Mutating a minibinder against a bacterial pyrophosphokinase

The target was 2-amino-4-hydroxy-6-hydroxymethyldihydropteridine pyrophosphokinase from Gammaproteobacteria: MAVVYISLGSNLDDPKQHVLSALQQLGLIPQTKLVSHSSLYNTPPMGGKQQPNYINAVAELQTDLSPSELFEEIIMLEKRHGRRREGARWDSRTLDLDILLYGLETVNLPTLIIPHPGITTRAFVLLPLLEIAPEVCLPSMEPLVNYLARVDKTGIFILKGEIVASEKEERAI

The starting design was a 66-residue minibinder: QVDFDRVIEALYQLFSPETVEQAEAIMRRLFERRGRRTYATAADIVFLLVLLKIFAENEEEERRRQ

In silico complex, binder last:
Amino acid sequence: MAVVYISLGSNLDDPKQHVLSALQQLGLIPQTKLVSHSSLYNTPPMGGKQQPNYINAVAELQTDLSPSELFEEIIMLEKRHGRRREGARWDSRTLDLDILLYGLETVNLPTLIIPHPGITTRAFVLLPLLEIAPEVCLPSMEPLVNYLARVDKTGIFILKGEIVASEKEERAI
Amino acid sequence: QVDFDRVIEALYQLFSPETVEQAEAIMRRLFERRGRRTYATAADIVFLLVLLKIFAENEEEERRRQ
Repeated sequence: MAVVYISLGSNLDDPKQHVLSALQQLGLIPQTKLVSHSSLYNTPPMGGKQQPNYINAVAELQTDLSPSELFEEIIMLEKRHGRRREGARWDSRTLDLDILLYGLETVNLPTLIIPHPGITTRAFVLLPLLEIAPEVCLPSMEPLVNYLARVDKTGIFILKGEIVASEKEERAI
Repeated sequence: QVDFDRVIEALYQLFSPETVEQAEAIMRRLFERRGRRTYATAADIVFLLVLLKIFAENEEEERRRQ
């Protein structure tokens, strides 16, 4: 199984519920387990635009799916969240799911780039990722913690609340 | 590797109890999930310091709004 990190973000239609529901659904992906997830972070939109704040989190998965197969599952999950309200054309951004890392692999396809290009510059990615994986490295073996001082953390709040960590057990029934 | 309990004891002398408690809770969940209970790596400490800054700044911002 490969270790994979997924970024989750939402700023529309009850963003906290979108993120929490998506965390559960990530654990239901075939050949995939949800190992852990970060706290929920309330973060300002990039560039300081007057938009609603995001709820962001990072999930740790273990999967036997290839990067492309996992990407297809993620796309399907995003679409499900983008069409929650019948008759409303909510933009496709009600839930953003991104593959941050797939083990130490690099993928450079027109539709899928791993490591995710924003991984070293976006606090709303780095903070939750490093919360659950402080030792994590880029494929180059450079520790991602090295970028933490450089990112803008202004206006970020960590939500208090009981985060039901995924159970730390590998269970087959 | 550093003894996390000793680090936390020192931090209570430098930050408010609420700030330390919130940062500690996050770090201890990580250690429990990873099977490490008492020792922190250098990366863990770097992240802890960032958490302390975030929580302390949030407390200051909340106080200014009052």

The site combined a largely hydrophobic helical surface of the target, including Leu127, Leu130, Val145 and Leu148, with loops bearing Pro134, Glu135, Phe157, Ile158 and Lys160. The binder met it with its second and third helices, setting Phe47 against target Leu127, Leu130 and Glu131. All structures and binding effects described here were computed, and none was tested by experiment.

The first variant changed Leu30 to Phe and Arg34 to Glu in the binder's second helix. Leu30 had rested on target Ile132 and Pro134, while Arg34 grazed Ala133. Relative to the starting design, the pair made an equivalent predicted binder and was not kept. Phe30 took the same partners and Glu34 had no stable one, suggesting room for a ring but little use for it.

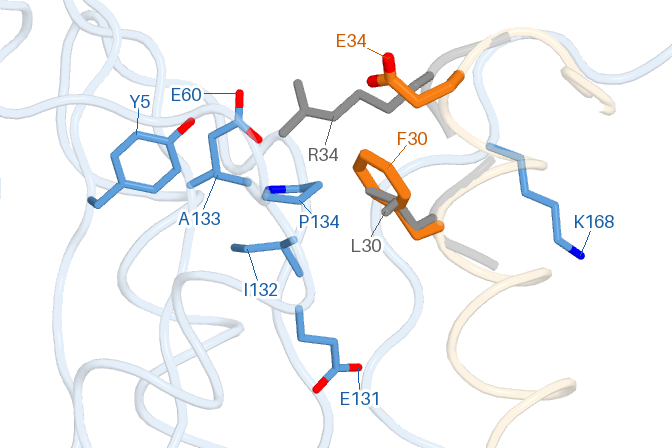
Leu30 to Phe and Arg34 to Glu near target Ile132, Ala133 and Pro134, with old side chains gray, new ones orange and target residues blue. The close-ups each come from a single predicted structure, whose polar contacts are dashed; the discussion ignores those that don't recur across predictions.

The same positions were then changed differently, Leu30 to Asp and Arg34 to Leu. With these mutations, the binder was expected to bind about equally well, and the starting design stayed. Asp30 sat near the like charge of target Glu131, while Leu34 reached Pro134, so a new hydrophobic contact may have offset a loss.

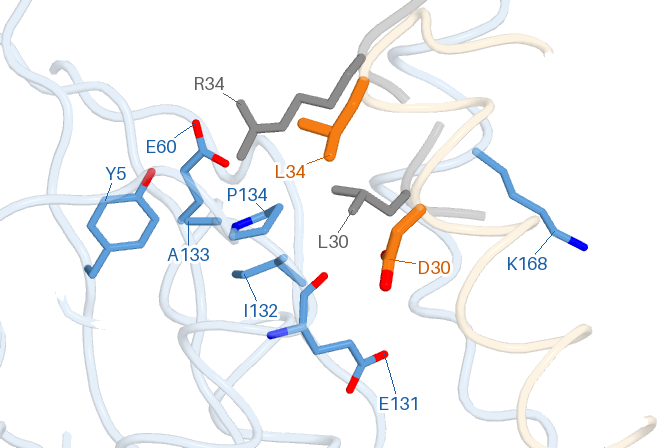
Leu30 to Asp and Arg34 to Leu near target Glu131, Ile132 and Pro134.

Next came Ile26 to Phe and Asp44 to Asn. Ile26 had leaned on target Glu131, and Asp44, in the third helix, lay near Glu135. The pair was predicted to reduce affinity greatly and was dropped. Phe26 reached target Ile158 as well, but the binder shifted, and its Leu30 left Ile132 and Pro134. The bulkier ring may have displaced the helix, though either mutation could have contributed.

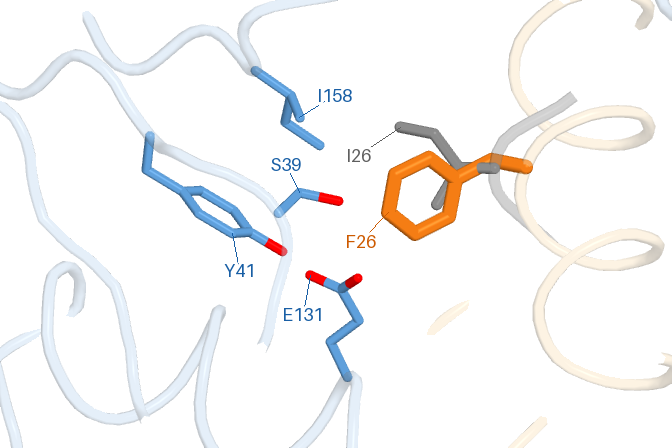
Ile26 to Phe near target Tyr41, Glu131 and Ile158.

Binder Val46, which lay against target Val145, was mutated to Asn. Per the model, this probably impaired recognition severely, so Val stayed. No reliable bound arrangement emerged. A polar amide is costly to bury without hydrogen-bond partners, which likely made it unsuitable here.

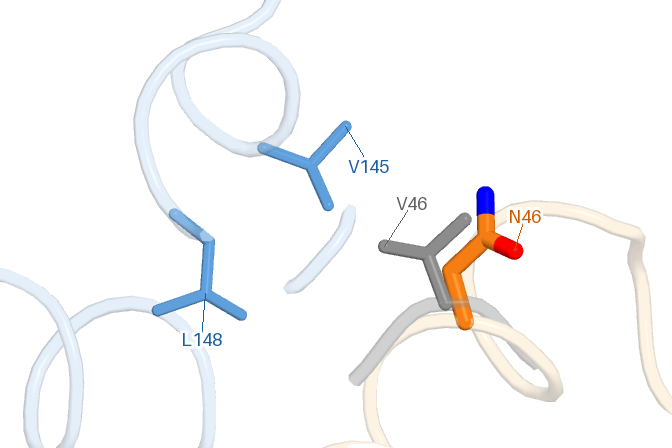
Val46 to Asn near target Val145 and Leu148.

Asp44 to Leu replaced the acid beside target Glu135 with a hydrophobic side chain. Introduced into the starting design, it produced a large predicted loss in binding and was discarded. The binder could not be placed with confidence, hinting that Asp44 contributed something despite the apparent repulsion.

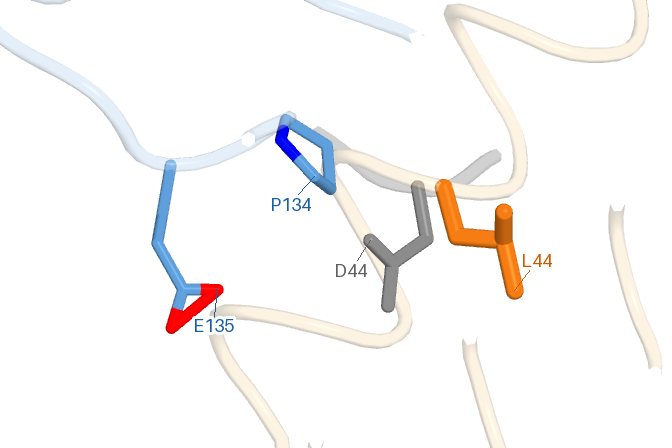
Asp44 to Leu near target Pro134 and Glu135.

Farther along the third helix, Phe55 to Leu altered a residue resting on target Ile158. This made a better predicted binder, which became the best design so far. Leu55 kept the contact, while binder Asn58 gained a hydrogen bond to the Ile158 backbone and binder Arg33 gained one to target Ser36. The smaller side chain may have let the helix settle closer.

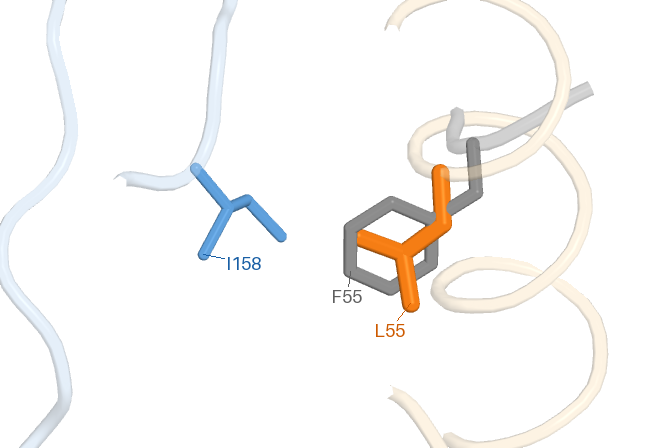
Phe55 to Leu beside target Ile158.

With Leu55 in place, binder Thr41, a loop residue hydrogen-bonded to target Glu135, was changed to Ser. The variant was expected to bind equally well and was not adopted. Ser41 preserved the hydrogen bond, suggesting that the threonine methyl group added little.

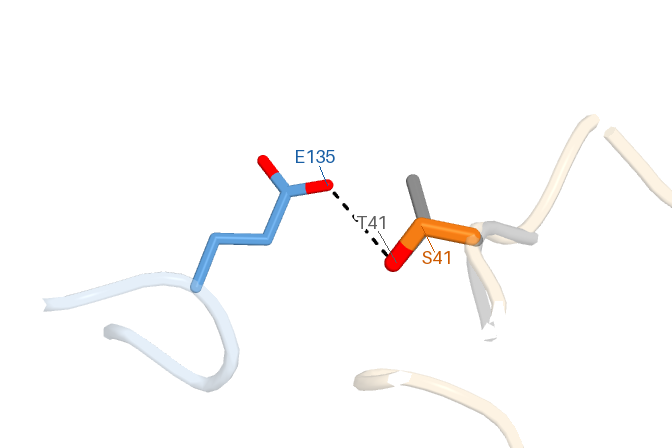
Thr41 to Ser beside target Glu135.

Arg34 to Tyr changed a binder residue that now had no lasting contact with the target. Compared with the best design so far, it was predicted to preserve affinity, and Arg stayed. The ring found no steady partner either, consistent with a position at the edge of the site.

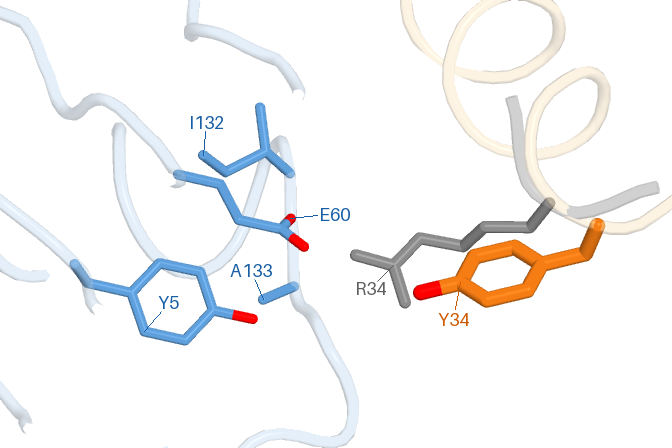
Arg34 to Tyr near target Glu60, Ile132 and Ala133.

Asp44 to Asn was then made alone, removing the charge near target Glu135 while keeping the shape. According to the model, it probably impaired recognition, and it was rejected. Asn44 only brushed target Pro134 and Glu135. The contacts did not explain why Asp outperformed both Asn and Leu, although an acid near the start of a helix can stabilize it.

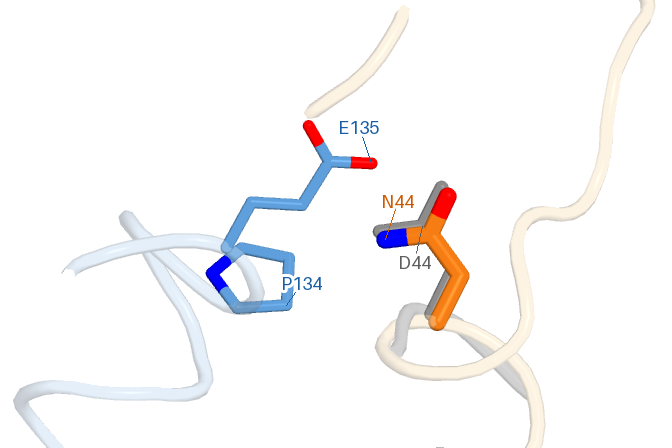
Asp44 to Asn near target Pro134 and Glu135.

Leu55 to Gly removed the side chain lying on target Ile158. In the best design so far, it produced a computed loss in binding, so Leu remained. Gly55 made no stable contact, binder Ile54 lost Ile158, and binder Asn58 lost a hydrogen bond to the target Ile156 backbone. With Leu ahead of both Phe and Gly, the position seemed to suit a medium-sized hydrophobic residue.

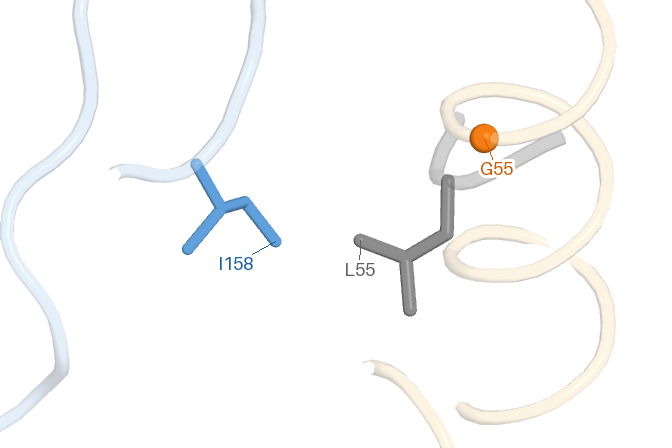
Leu55 to Gly beside target Ile158.

Binder Leu51, in light contact with target Ile158, was mutated to Trp. This made a far poorer predicted binder and was set aside. No dependable complex was obtained, perhaps because the large indole could not fit between the third helix and the target.

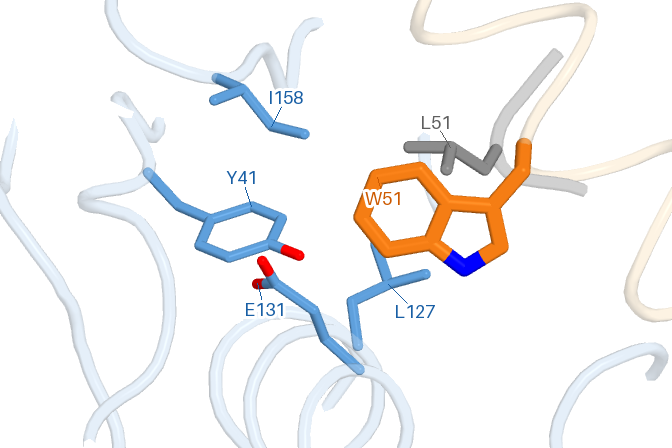
Leu51 to Trp near target Tyr41, Leu127, Glu131 and Ile158.

Leu51 to Met put a flexible chain in the same place. With it, the binder was expected to bind equally well, and Leu was retained. Met51 likewise skimmed target Ile158, supporting the idea that the space accepted side chains of about leucine's size.

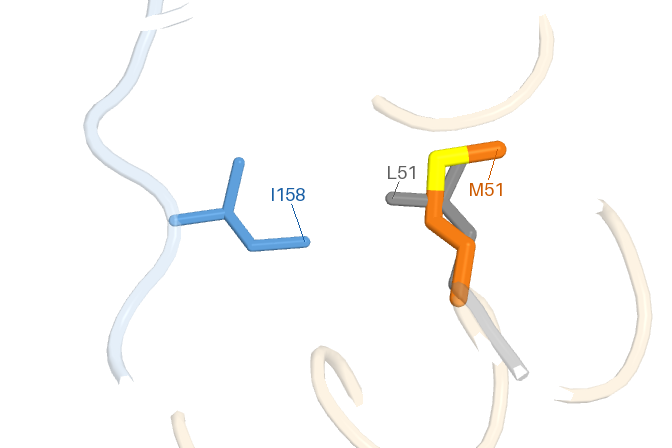
Leu51 to Met beside target Ile158.

Glu62 to Ser shortened a residue late in the third helix that lay against target Phe157. It was predicted to preserve affinity and was not carried forward. Ser62 scarcely reached the ring, and binder Glu18 lost its salt bridge to target Lys160, so neither interaction appeared essential.

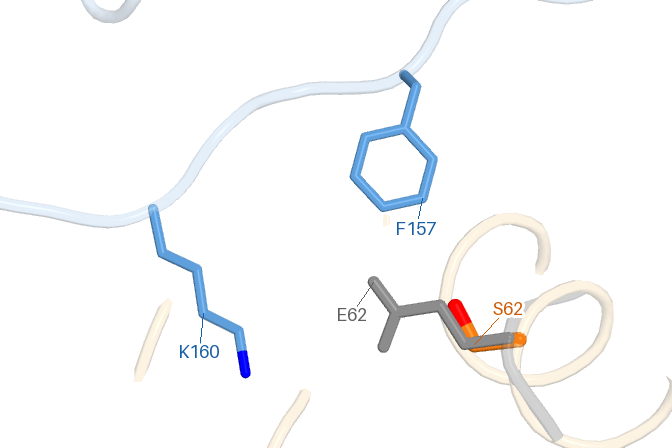
Glu62 to Ser near target Phe157 and Lys160.

Gln22 to Arg was paired with Arg36 to Asn. In the binder, Gln22 had rested on target Lys160, while Arg36 sat in a loop without a steady partner. Per the model, the pair probably enhanced recognition, and it became the best design so far. Arg22 stayed against Lys160 and added a hydrogen bond to the target Ile158 backbone, while Asn36 remained unengaged. That bond was a plausible cause, but neither mutation was tested alone.

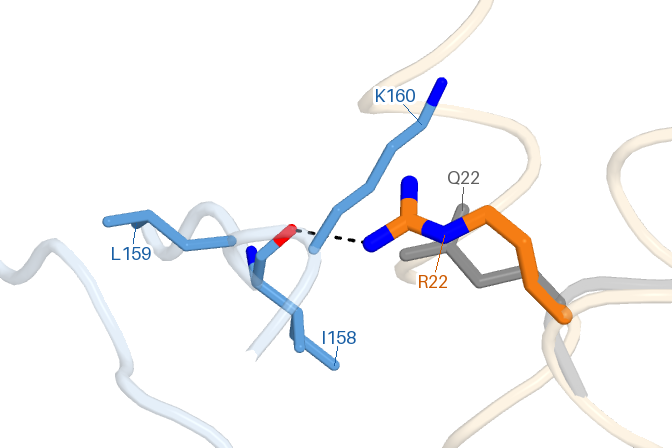
Gln22 to Arg near target Ile158, Leu159 and Lys160.

Lys53 to Glu reversed a charge on the third helix at a position with no persistent target contact. Introduced into the new best design, it produced no net change in predicted binding and was left out. Glu53 was also unengaged, which probably explained the indifference.

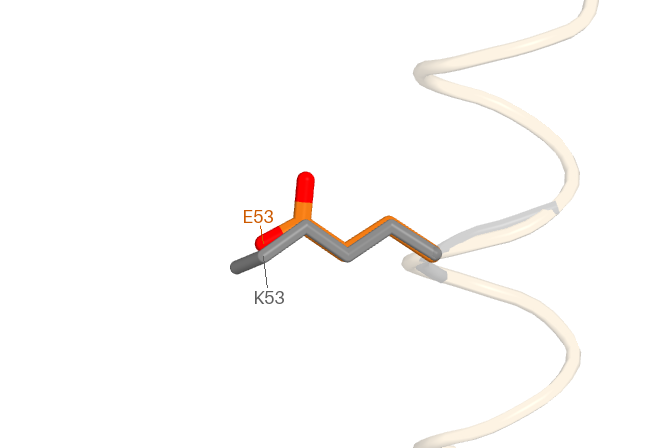
Lys53 to Glu, with no target residue close enough to be drawn.

Thr41 to Phe and Ala43 to Asn came together. Thr41 had hydrogen-bonded to target Glu135, and Ala43 had nestled against Pro134 and Val145. The result was an equivalent binder in the model and was not kept. Phe41 lay on Glu135 while Asn43 supplied the hydrogen bond, so one donor may have substituted for the other.

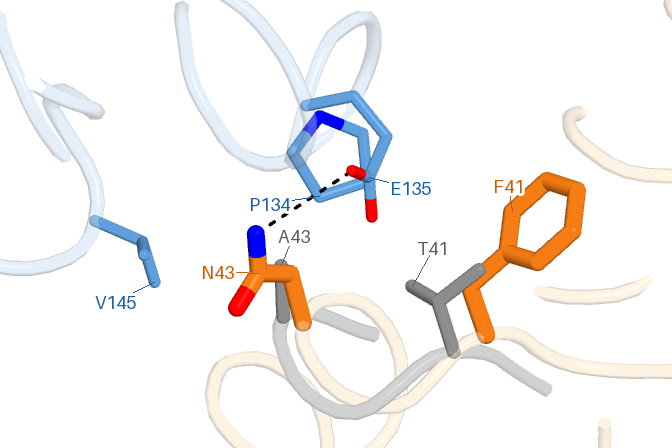
Thr41 to Phe and Ala43 to Asn near target Pro134, Glu135 and Val145.

Arg33 to His was combined with Leu51 to Met. Arg33 had touched target Ser36, formed a salt bridge with target Glu60 and hydrogen-bonded to the Ile132 backbone, while Leu51 grazed Ile158. The variant was expected to bind equally well and was not adopted. His33 kept only the Ser36 contact, and Met51 still grazed Ile158. Binder Arg34 took over the polar interactions, probably cushioning the loss.

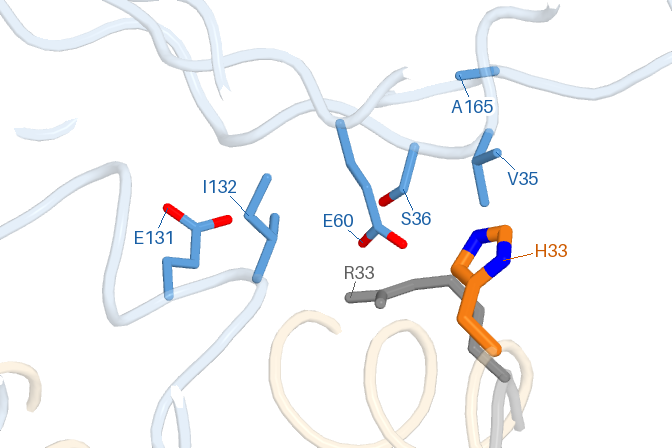
Arg33 to His near target Ser36, Glu60 and Ile132.

Phe4 to Leu altered the binder's first helix, where Phe4 had no regular contact with the target. It was predicted to preserve affinity, and Phe stayed. Leu4 made no stable contact either, as would suit a position outside the interface.

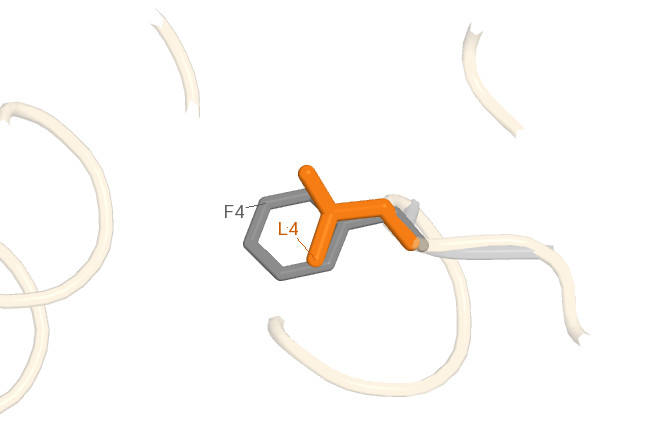
Phe4 to Leu, with no target residue near enough to show.

Arg29 to Leu was made with Asn58 to Ile. Arg29 had lain on target Ile163, while Asn58 touched Phe157 and hydrogen-bonded to the backbone of Ile156 and Ile158. Introduced into the best design so far, the pair produced a large predicted loss in binding and was rejected. No trustworthy placement was found. An Ile side chain cannot form those hydrogen bonds, a likely reason, though a contribution from Leu29 could not be excluded.

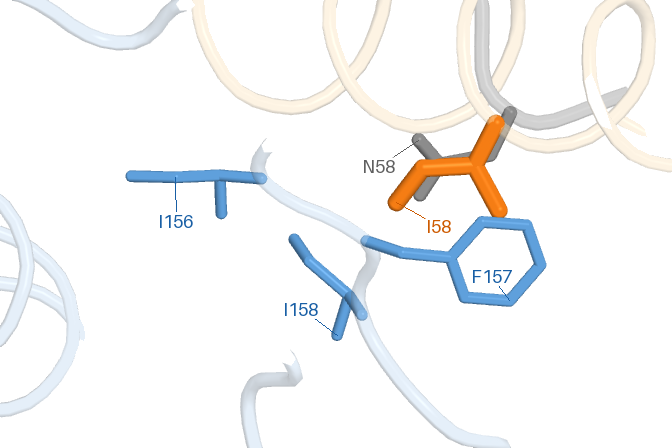
Asn58 to Ile, with the variant laid onto the earlier design's pose, near target Ile156, Phe157 and Ile158.

The best design overall carried Phe55 to Leu, Gln22 to Arg and Arg36 to Asn, had a confidently modeled interface, and was predicted to bind better than the start: QVDFDRVIEALYQLFSPETVERAEAIMRRLFERRGNRTYATAADIVFLLVLLKILAENEEEERRRQ

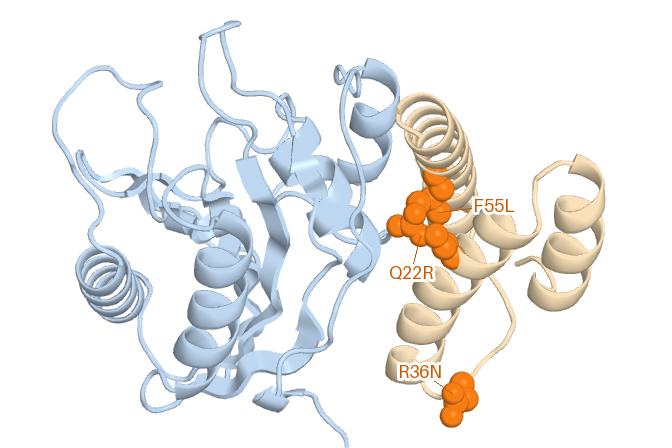
The final complex, with the target pale blue, the binder pale orange and side chains that differ from the start as orange spheres.

For this target, the predictions favored a hydrophobic face on the binder's third helix, with Val46, Phe47, Val50 and Ile54 covering the surface around target Leu127, Val145 and Leu148, although only Val46 among these was varied. Beside target Ile158, they favored moderate bulk: Leu at binder position 55 and Leu or Met at 51. They also favored designs that hydrogen-bonded to that loop's backbone through Asn58 and Arg22, though each was changed only as part of a pair. Asp was preferred at binder position 44 despite the neighboring acid.

Binder positions 4, 30, 33, 34, 41, 43, 53 and 62 tolerated the mutations tried, sometimes with apparent help from a neighbor. The predictions argued against a polar amide at 46, Asn or Leu at 44, Trp at 51 and Gly at 55, and against pairing Phe26 with Asn44 or Leu29 with Ile58.